The target was 4-carboxymuconolactone decarboxylase from Pseudomonadota, possibly represented here by a single domain.

Target sequence: MSDKVNPVDQAIADALRVYDVVPQFSRLRQDVLMGDVWQQPELSPRVRSMVTCTVLAVLGKIEDLGAHLRKAEENGVTVEELRGMIVQIAFYAGWPTGLGFARAALPFLEKDAAQN

The site lay on helices, spanning target residues V8 to Q39 together with H68, K71 and E74. The binder was a nanobody of 117 residues.

Starting design: QVQLQESGGGLVQPGGSLRLSCAASGSLSSILSMGWYRQAPGKQRELVAAIYRNGSTDYADSVKGRFTISRDNAKNTVYLQMNSLKPEDTAVYYCTADDLRRFEKYWGQGTQVTVSS

Predicted complex (target, then binder):
């Protein structure tokens, strides 16, 4: 059984406090990251999510990875594609990295399996 | 999810004023900023004004000194006071909210502002 406080909820609360006291970070996120980078047509939002999830997995940013896996699903990344990404990451970035990605993706992988 | 409802648009003569309102509802605990974009026919959407969690604001150069963004936290509502309106301000105005948890920018349905003689 987990503790009283959800670690993801705490990380979000802390990040909000960071944005409050580092205002340039907040403005750059809105204007550049969200408003420019994610809006460019070279990569669809689906492909951008696949790239972003891969980078976060390789860097071990598991809290951020969970949020971006949810975003990836919304952007149209399929469970079949997530399975392929797991294997690809494991062979290029190491087996523990691929397994770490797989563990973060379990809620999506297991939901799909239960519905079949 | 966050829902945004704009109101207050309409027809006004040059030099007039309008006040837009945007009421937000839903899961608001991770909203970093709210703001207004506008889009004239045949043009790209552009930022008009933003208000951040810490109270700071940002404005497009074309509206500085004429428009003021403000917030009523008790009502989860953001306002855009538009003074000294010009025909160039004619556009559909969209309320937006930037959500950290969901990595998403939410958009309202838009409200038409027309500045014409």

Numbering is sequential along each chain and follows no antibody scheme. Edited residues belong to the binder, and their contact partners to the target. All structures and binding effects described here were computed, and none was measured.

## Trial 1: F103I and E104W

The short version for F103I with E104W: likely worse binding. In CDR3, F103 had rested against target L33, M34, W38, H68 and K71, while E104 formed a salt bridge with K71. The variant could not be placed reliably on the target. Losing either the aromatic ring or the charge pair might have been responsible, and the starting design remained the running best.

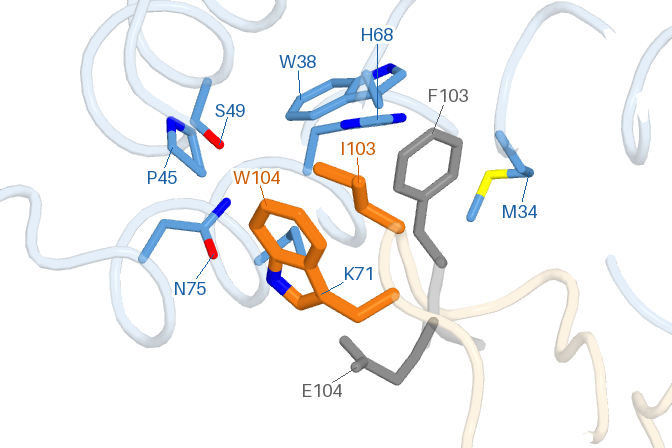
F103I and E104W, overlaid on the earlier pose near target M34, W38, H68 and K71, with old side chains gray, new ones orange and target residues blue. The close-ups each come from a single predicted structure, whose polar contacts are dashed; some don't hold up in repeat predictions, and the text doesn't count them.

## Trial 2: D98Q and L100F

Introducing D98Q and L100F into CDR3 greatly decreased the predicted affinity. D98 had paired with target R29, and L100 had nestled among I12, A15, L16 and Y19. No dependable binding geometry emerged. Glutamine cannot form a salt bridge, and phenylalanine may have been too bulky, but the two effects could not be separated. Both edits were dropped.

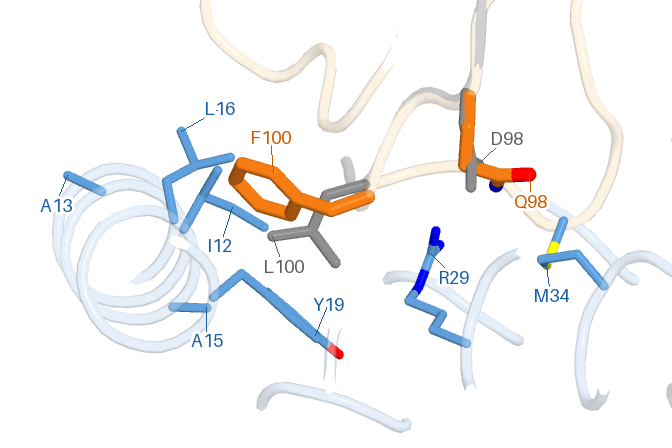
D98Q and L100F, overlaid on the earlier pose near target I12, L16, Y19 and R29.

## Trial 3: S29T, A50N and F103Y

The complex bearing S29T, A50N and F103Y was predicted to be about as tight as with the running best. Position 29 (CDR1) still only grazed target L16, as position 50 (CDR2) did Q30. Y103 kept M34 and W38 but exchanged its other packing partners for P45 and N75, and hydrogen-bonded to Q39. Binder E104 lost its salt bridge. Gains and losses apparently balanced, and the edits were not kept.

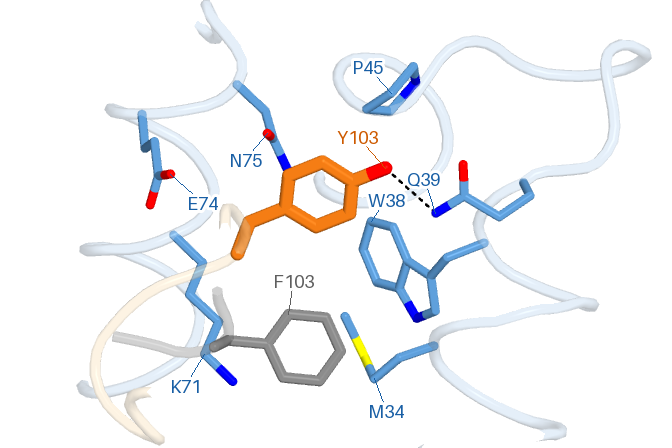
F103Y with target M34, W38, Q39, P45 and N75.

## Trial 4: L32F, Y52Q and R53T

In short, L32F, Y52Q and R53T likely made binding much worse. L32 in CDR1 had touched target Y19 and R29. In CDR2, Y52 had lain along S26, R27 and Q30, and R53 had packed against L16 and formed a salt bridge with D20. With all three replaced, the binder's position was uncertain and no single edit could be blamed. The starting design stood.

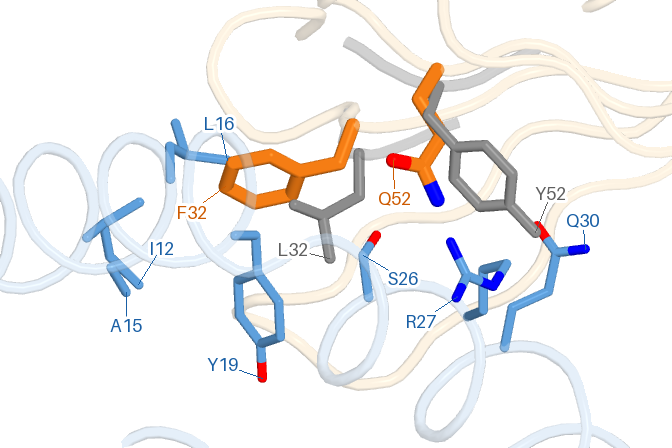
L32F and Y52Q, overlaid on the earlier pose near target Y19, S26, R27 and Q30.

## Trial 5: E104Q

Introducing E104Q left the predicted affinity essentially unchanged. The salt bridge with target K71 became a hydrogen bond, and a negative charge close to target E74 disappeared. Weaker attraction was plausibly offset by less repulsion, suggesting that position 104 did not need a charge. The edit was not retained.

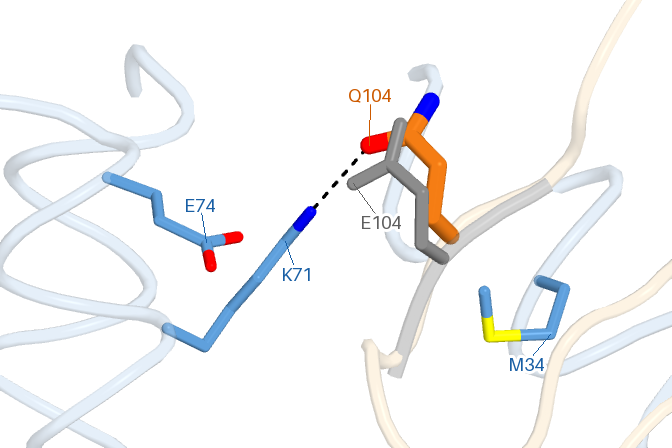
E104Q with target K71 and E74.

## Trial 6: N54H

The complex bearing N54H was likely looser than with the running best. In CDR2, N54 had hydrogen-bonded to the backbone of target D20. Histidine still touched D20 and also reached P23, but lacked that bond. The small amide's polar contact seemed to be worth more than extra packing, and N54 stayed.

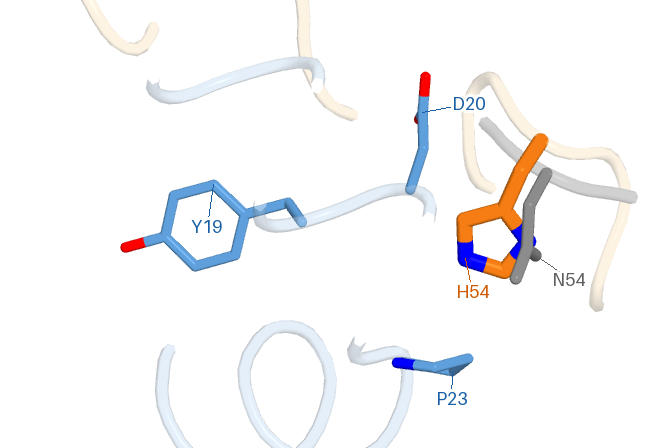
N54H with target Y19, D20 and P23.

## Trial 7: S56R and L100I

The short version for S56R with L100I: likely better binding. S56 in CDR2 had made no lasting contact, whereas the longer arginine reached target P23 and hydrogen-bonded to S26. I100 kept I12, L16 and Y19 and traded A15 for R29. Either the added reach or the reshaped hydrophobic contact could have helped. Both edits were carried into the new running best.

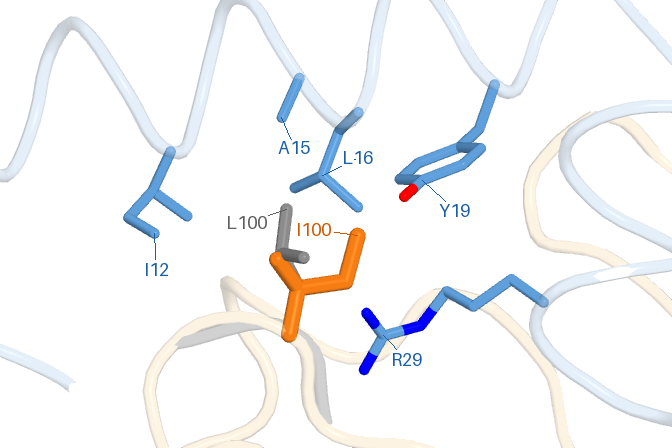
L100I with target I12, A15, L16, Y19 and R29.

## Trial 8: S29I and Y52Q

Introducing S29I and Y52Q sharply decreased the modelled affinity, and the complex could not be modelled with confidence. S29 had only brushed target L16, while Y52 had packed against S26 and hydrogen-bonded to Q30. Suspicion fell on Y52Q, which trial 4 also contained, although it was never tested alone. Neither edit was kept.

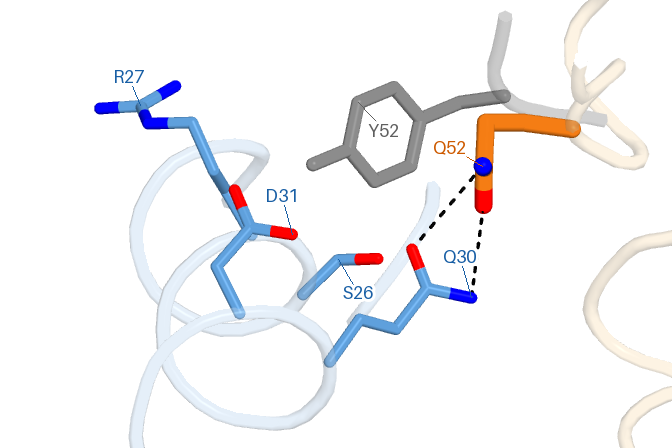
Y52Q with target S26, R27, Q30 and D31.

## Trial 9: I100E

The complex bearing I100E was likely far looser than with the running best. Glutamate gained a salt bridge with target R29 but lost I12 and sat against A15, L16 and Y19. Binder Y52 also lost its hydrogen bond to Q30. Stripping water from a carboxylate in this largely nonpolar patch probably cost more than the charge pair returned. I100 stayed.

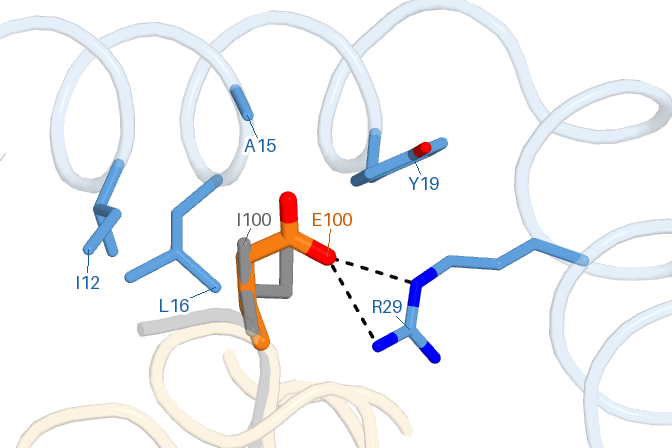
I100E with target I12, A15, L16, Y19 and R29.

## Trial 10: Y52R

In brief, Y52R likely made binding much worse. Tyrosine had contacted target S26 and hydrogen-bonded to Q30, and the arginine variant found no credible placement. The contacts therefore gave no explanation, beyond suggesting that this design accommodated arginine poorly. The running best kept Y52.

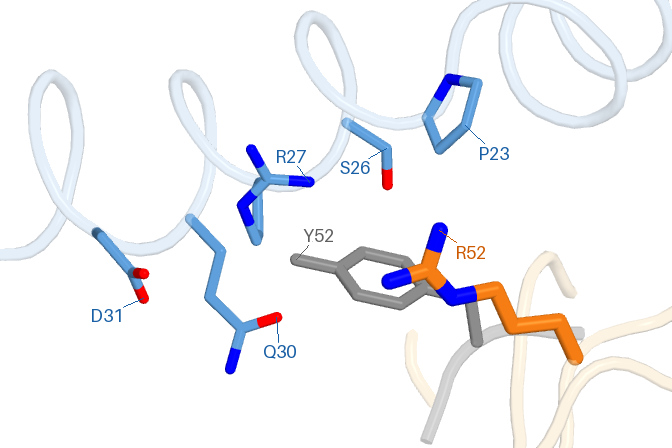
Y52R with target S26, R27, Q30 and D31.

## Trial 11: S33H, F103W and K105Y

Introducing S33H, F103W and K105Y decreased the predicted affinity. H33 in CDR1 kept serine's hydrogen bond to target Q30 and also pressed against that residue. W103 retained L33 and H68 but no longer packed against M34, W38 or K71. In CDR3, Y105 settled on target M34, which lysine had only skimmed. The reduced packing at position 103 may have mattered, and the set was discarded.

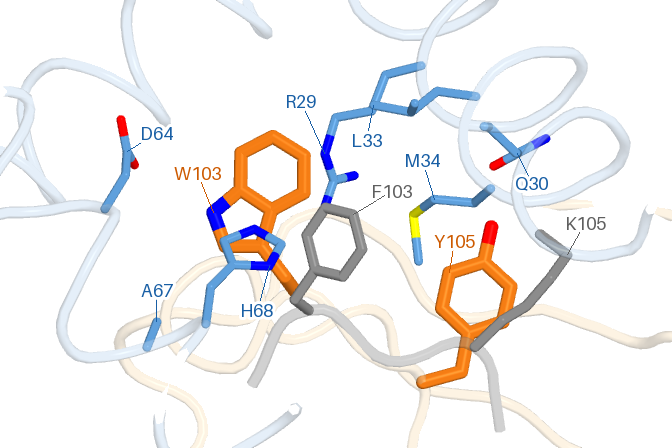
F103W and K105Y with target Q30, L33, M34 and H68.

## Trial 12: S33G, F103W and K105Y

The complex bearing S33G, F103W and K105Y was likely tighter than with the running best. The backbones of binder G33 and M34 now hydrogen-bonded to target Q30. W103 kept all of phenylalanine's partners and added R29, while Y105 covered Q30, M34 and G35.

Only position 33 differed from trial 11, so glycine was favored over histidine there. Having no side chain, it probably let the binder approach Q30 closely enough to seat both aromatic residues. Their individual contributions were not resolved, and all three edits were carried forward.

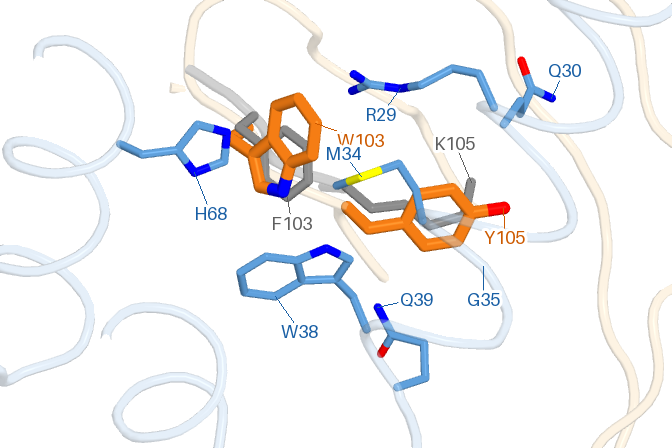
F103W and K105Y with target R29, Q30, M34, G35 and W38.

## Trial 13: Y52F

The short version for Y52F: likely no change in binding. In the running best, Y52 now lay against target R27, Q30 and D31 and hydrogen-bonded to D31. Phenylalanine gave up D31 but kept R27 and Q30 and added S26. The hydroxyl thus appeared dispensable, perhaps because other contacts compensated. The edit was not adopted.

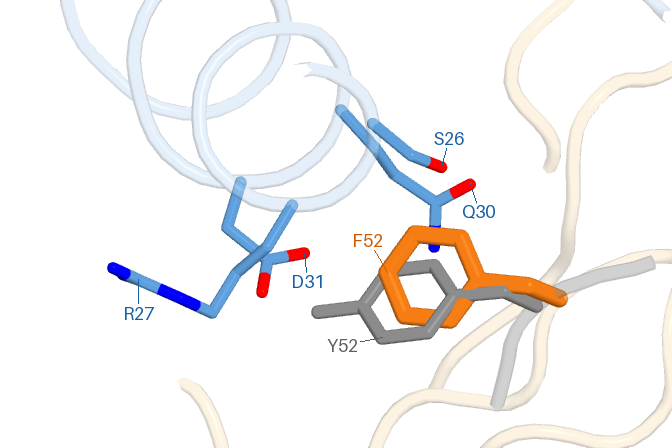
Y52F with target S26, R27, Q30 and D31.

## Trial 14: Y52R

Introducing Y52R into the running best increased its predicted affinity. Arginine preserved the packing against target R27 and Q30, hydrogen-bonded to Q30 and formed a salt bridge with D31. Binder D58 also no longer sat near the like-charged D31, although G33 lost its bond to Q30.

The same edit had fared badly in trial 10, before S33G, F103W and K105Y were present. Those edits had brought position 52 into contact with D31, which plausibly gave arginine an acidic partner. Y52R was carried forward.

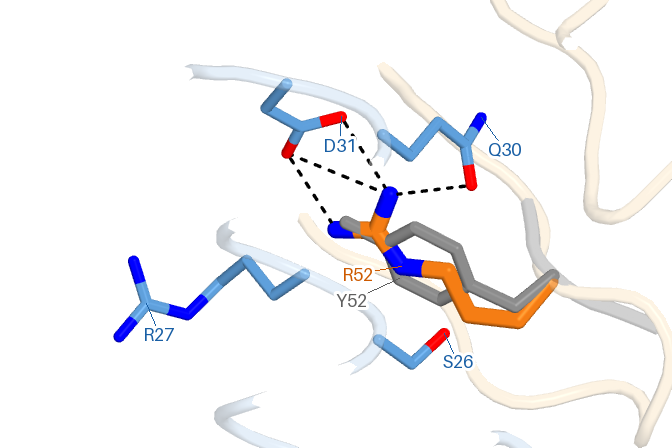
Y52R with target S26, R27, Q30 and D31.

## Trial 15: L32D, I100L and W103F

The complex bearing L32D, I100L and W103F was likely looser than with the running best. D32 gained a salt bridge with target R29 and hydrogen bonds to Q30, but lay near the like-charged D20. L100 kept isoleucine's partners and added A15, whereas F103 lost packing against R29, L33 and K71. Repulsion, burial of a charge or the smaller ring could each have contributed. None of the edits was kept.

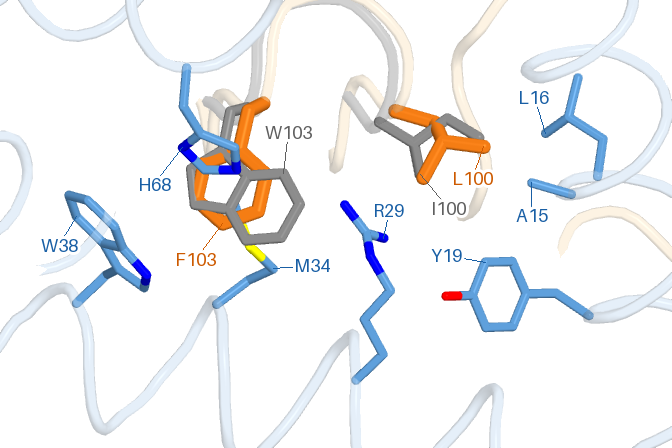
I100L and W103F with target L16, Y19, R29, M34, W38 and H68.

## Trial 16: I31L, A50N and R53K

In short, I31L, A50N and R53K likely made binding much worse. Position 31 in CDR1 remained marginal to target L16. N50 gained hydrogen bonds to Q30 and D31, but binder R52 stopped packing against Q30, and D58 again neared D31. K53 lost arginine's salt bridge with D20 and scarcely reached L16. That loss was a plausible cause, though it was not isolated, and the running best was unchanged.

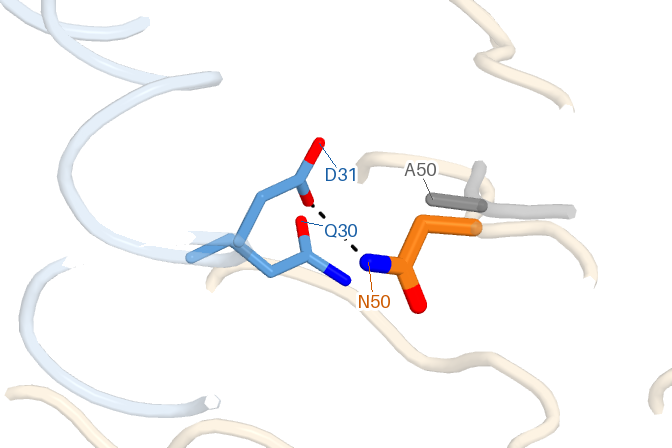
A50N with target Q30 and D31.

## Trial 17: R53T

Introducing R53T greatly decreased the predicted affinity, leaving no trustworthy model of the complex. Short, neutral threonine could not be expected to replace arginine's packing against target L16 or its salt bridge with D20. This single edit, consistent with trials 4 and 16, suggested that the site depended on arginine's reach and charged head group. R53 stayed.

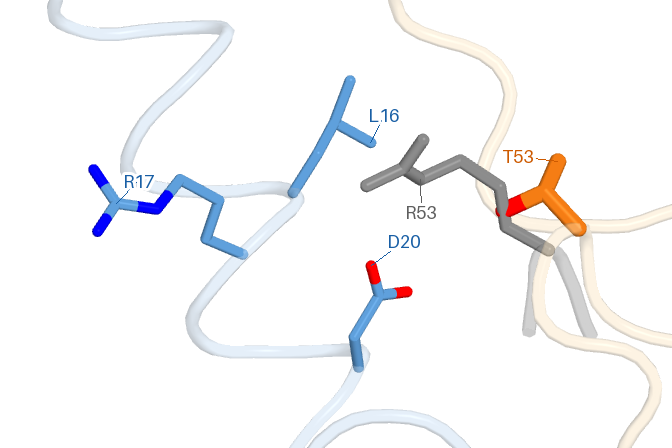
R53T, overlaid on the earlier pose near target L16, R17 and D20.

## Final design and target preferences

The best design overall came from trial 14 and carried S33G, Y52R, S56R, L100I, F103W and K105Y. It was predicted to bind far better than the starting design, and its interface was modelled with confidence.

Final design: QVQLQESGGGLVQPGGSLRLSCAASGSLSSILGMGWYRQAPGKQRELVAAIRRNGRTDYADSVKGRFTISRDNAKNTVYLQMNSLKPEDTAVYYCTADDIRRWEYYWGQGTQVTVSS

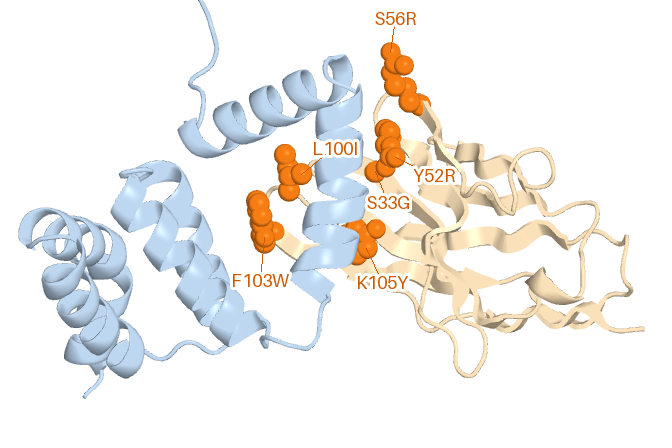
The whole final complex, with the target pale blue, the binder pale orange and side chains that differ from the start as orange spheres.

The predictions favored hydrophobic CDR3 contacts flanked by charge pairs. Position 100 suited a branched aliphatic side chain against target I12, L16 and Y19. Position 103 suited an aromatic ring, finally tryptophan, against target L33, M34, W38 and H68, with Y105 alongside. Binder D98 and R101 paired with target R29 and D9, though neither was changed alone, while position 104 accepted glutamate or glutamine.

In CDR2, the predictions favored R53 and N54 facing target D20, with R56 reaching P23. Arginine at position 52 was favored only once target D31 was within reach, in a design with glycine at binder position 33.

The computed results argued against a carboxylate at position 100, histidine at 33 or 54, and replacing R53. Less certainly, they disfavored glutamine at 52 and aspartate at 32. A new salt bridge did not by itself promise tighter predicted binding, particularly where it replaced a hydrophobic side chain.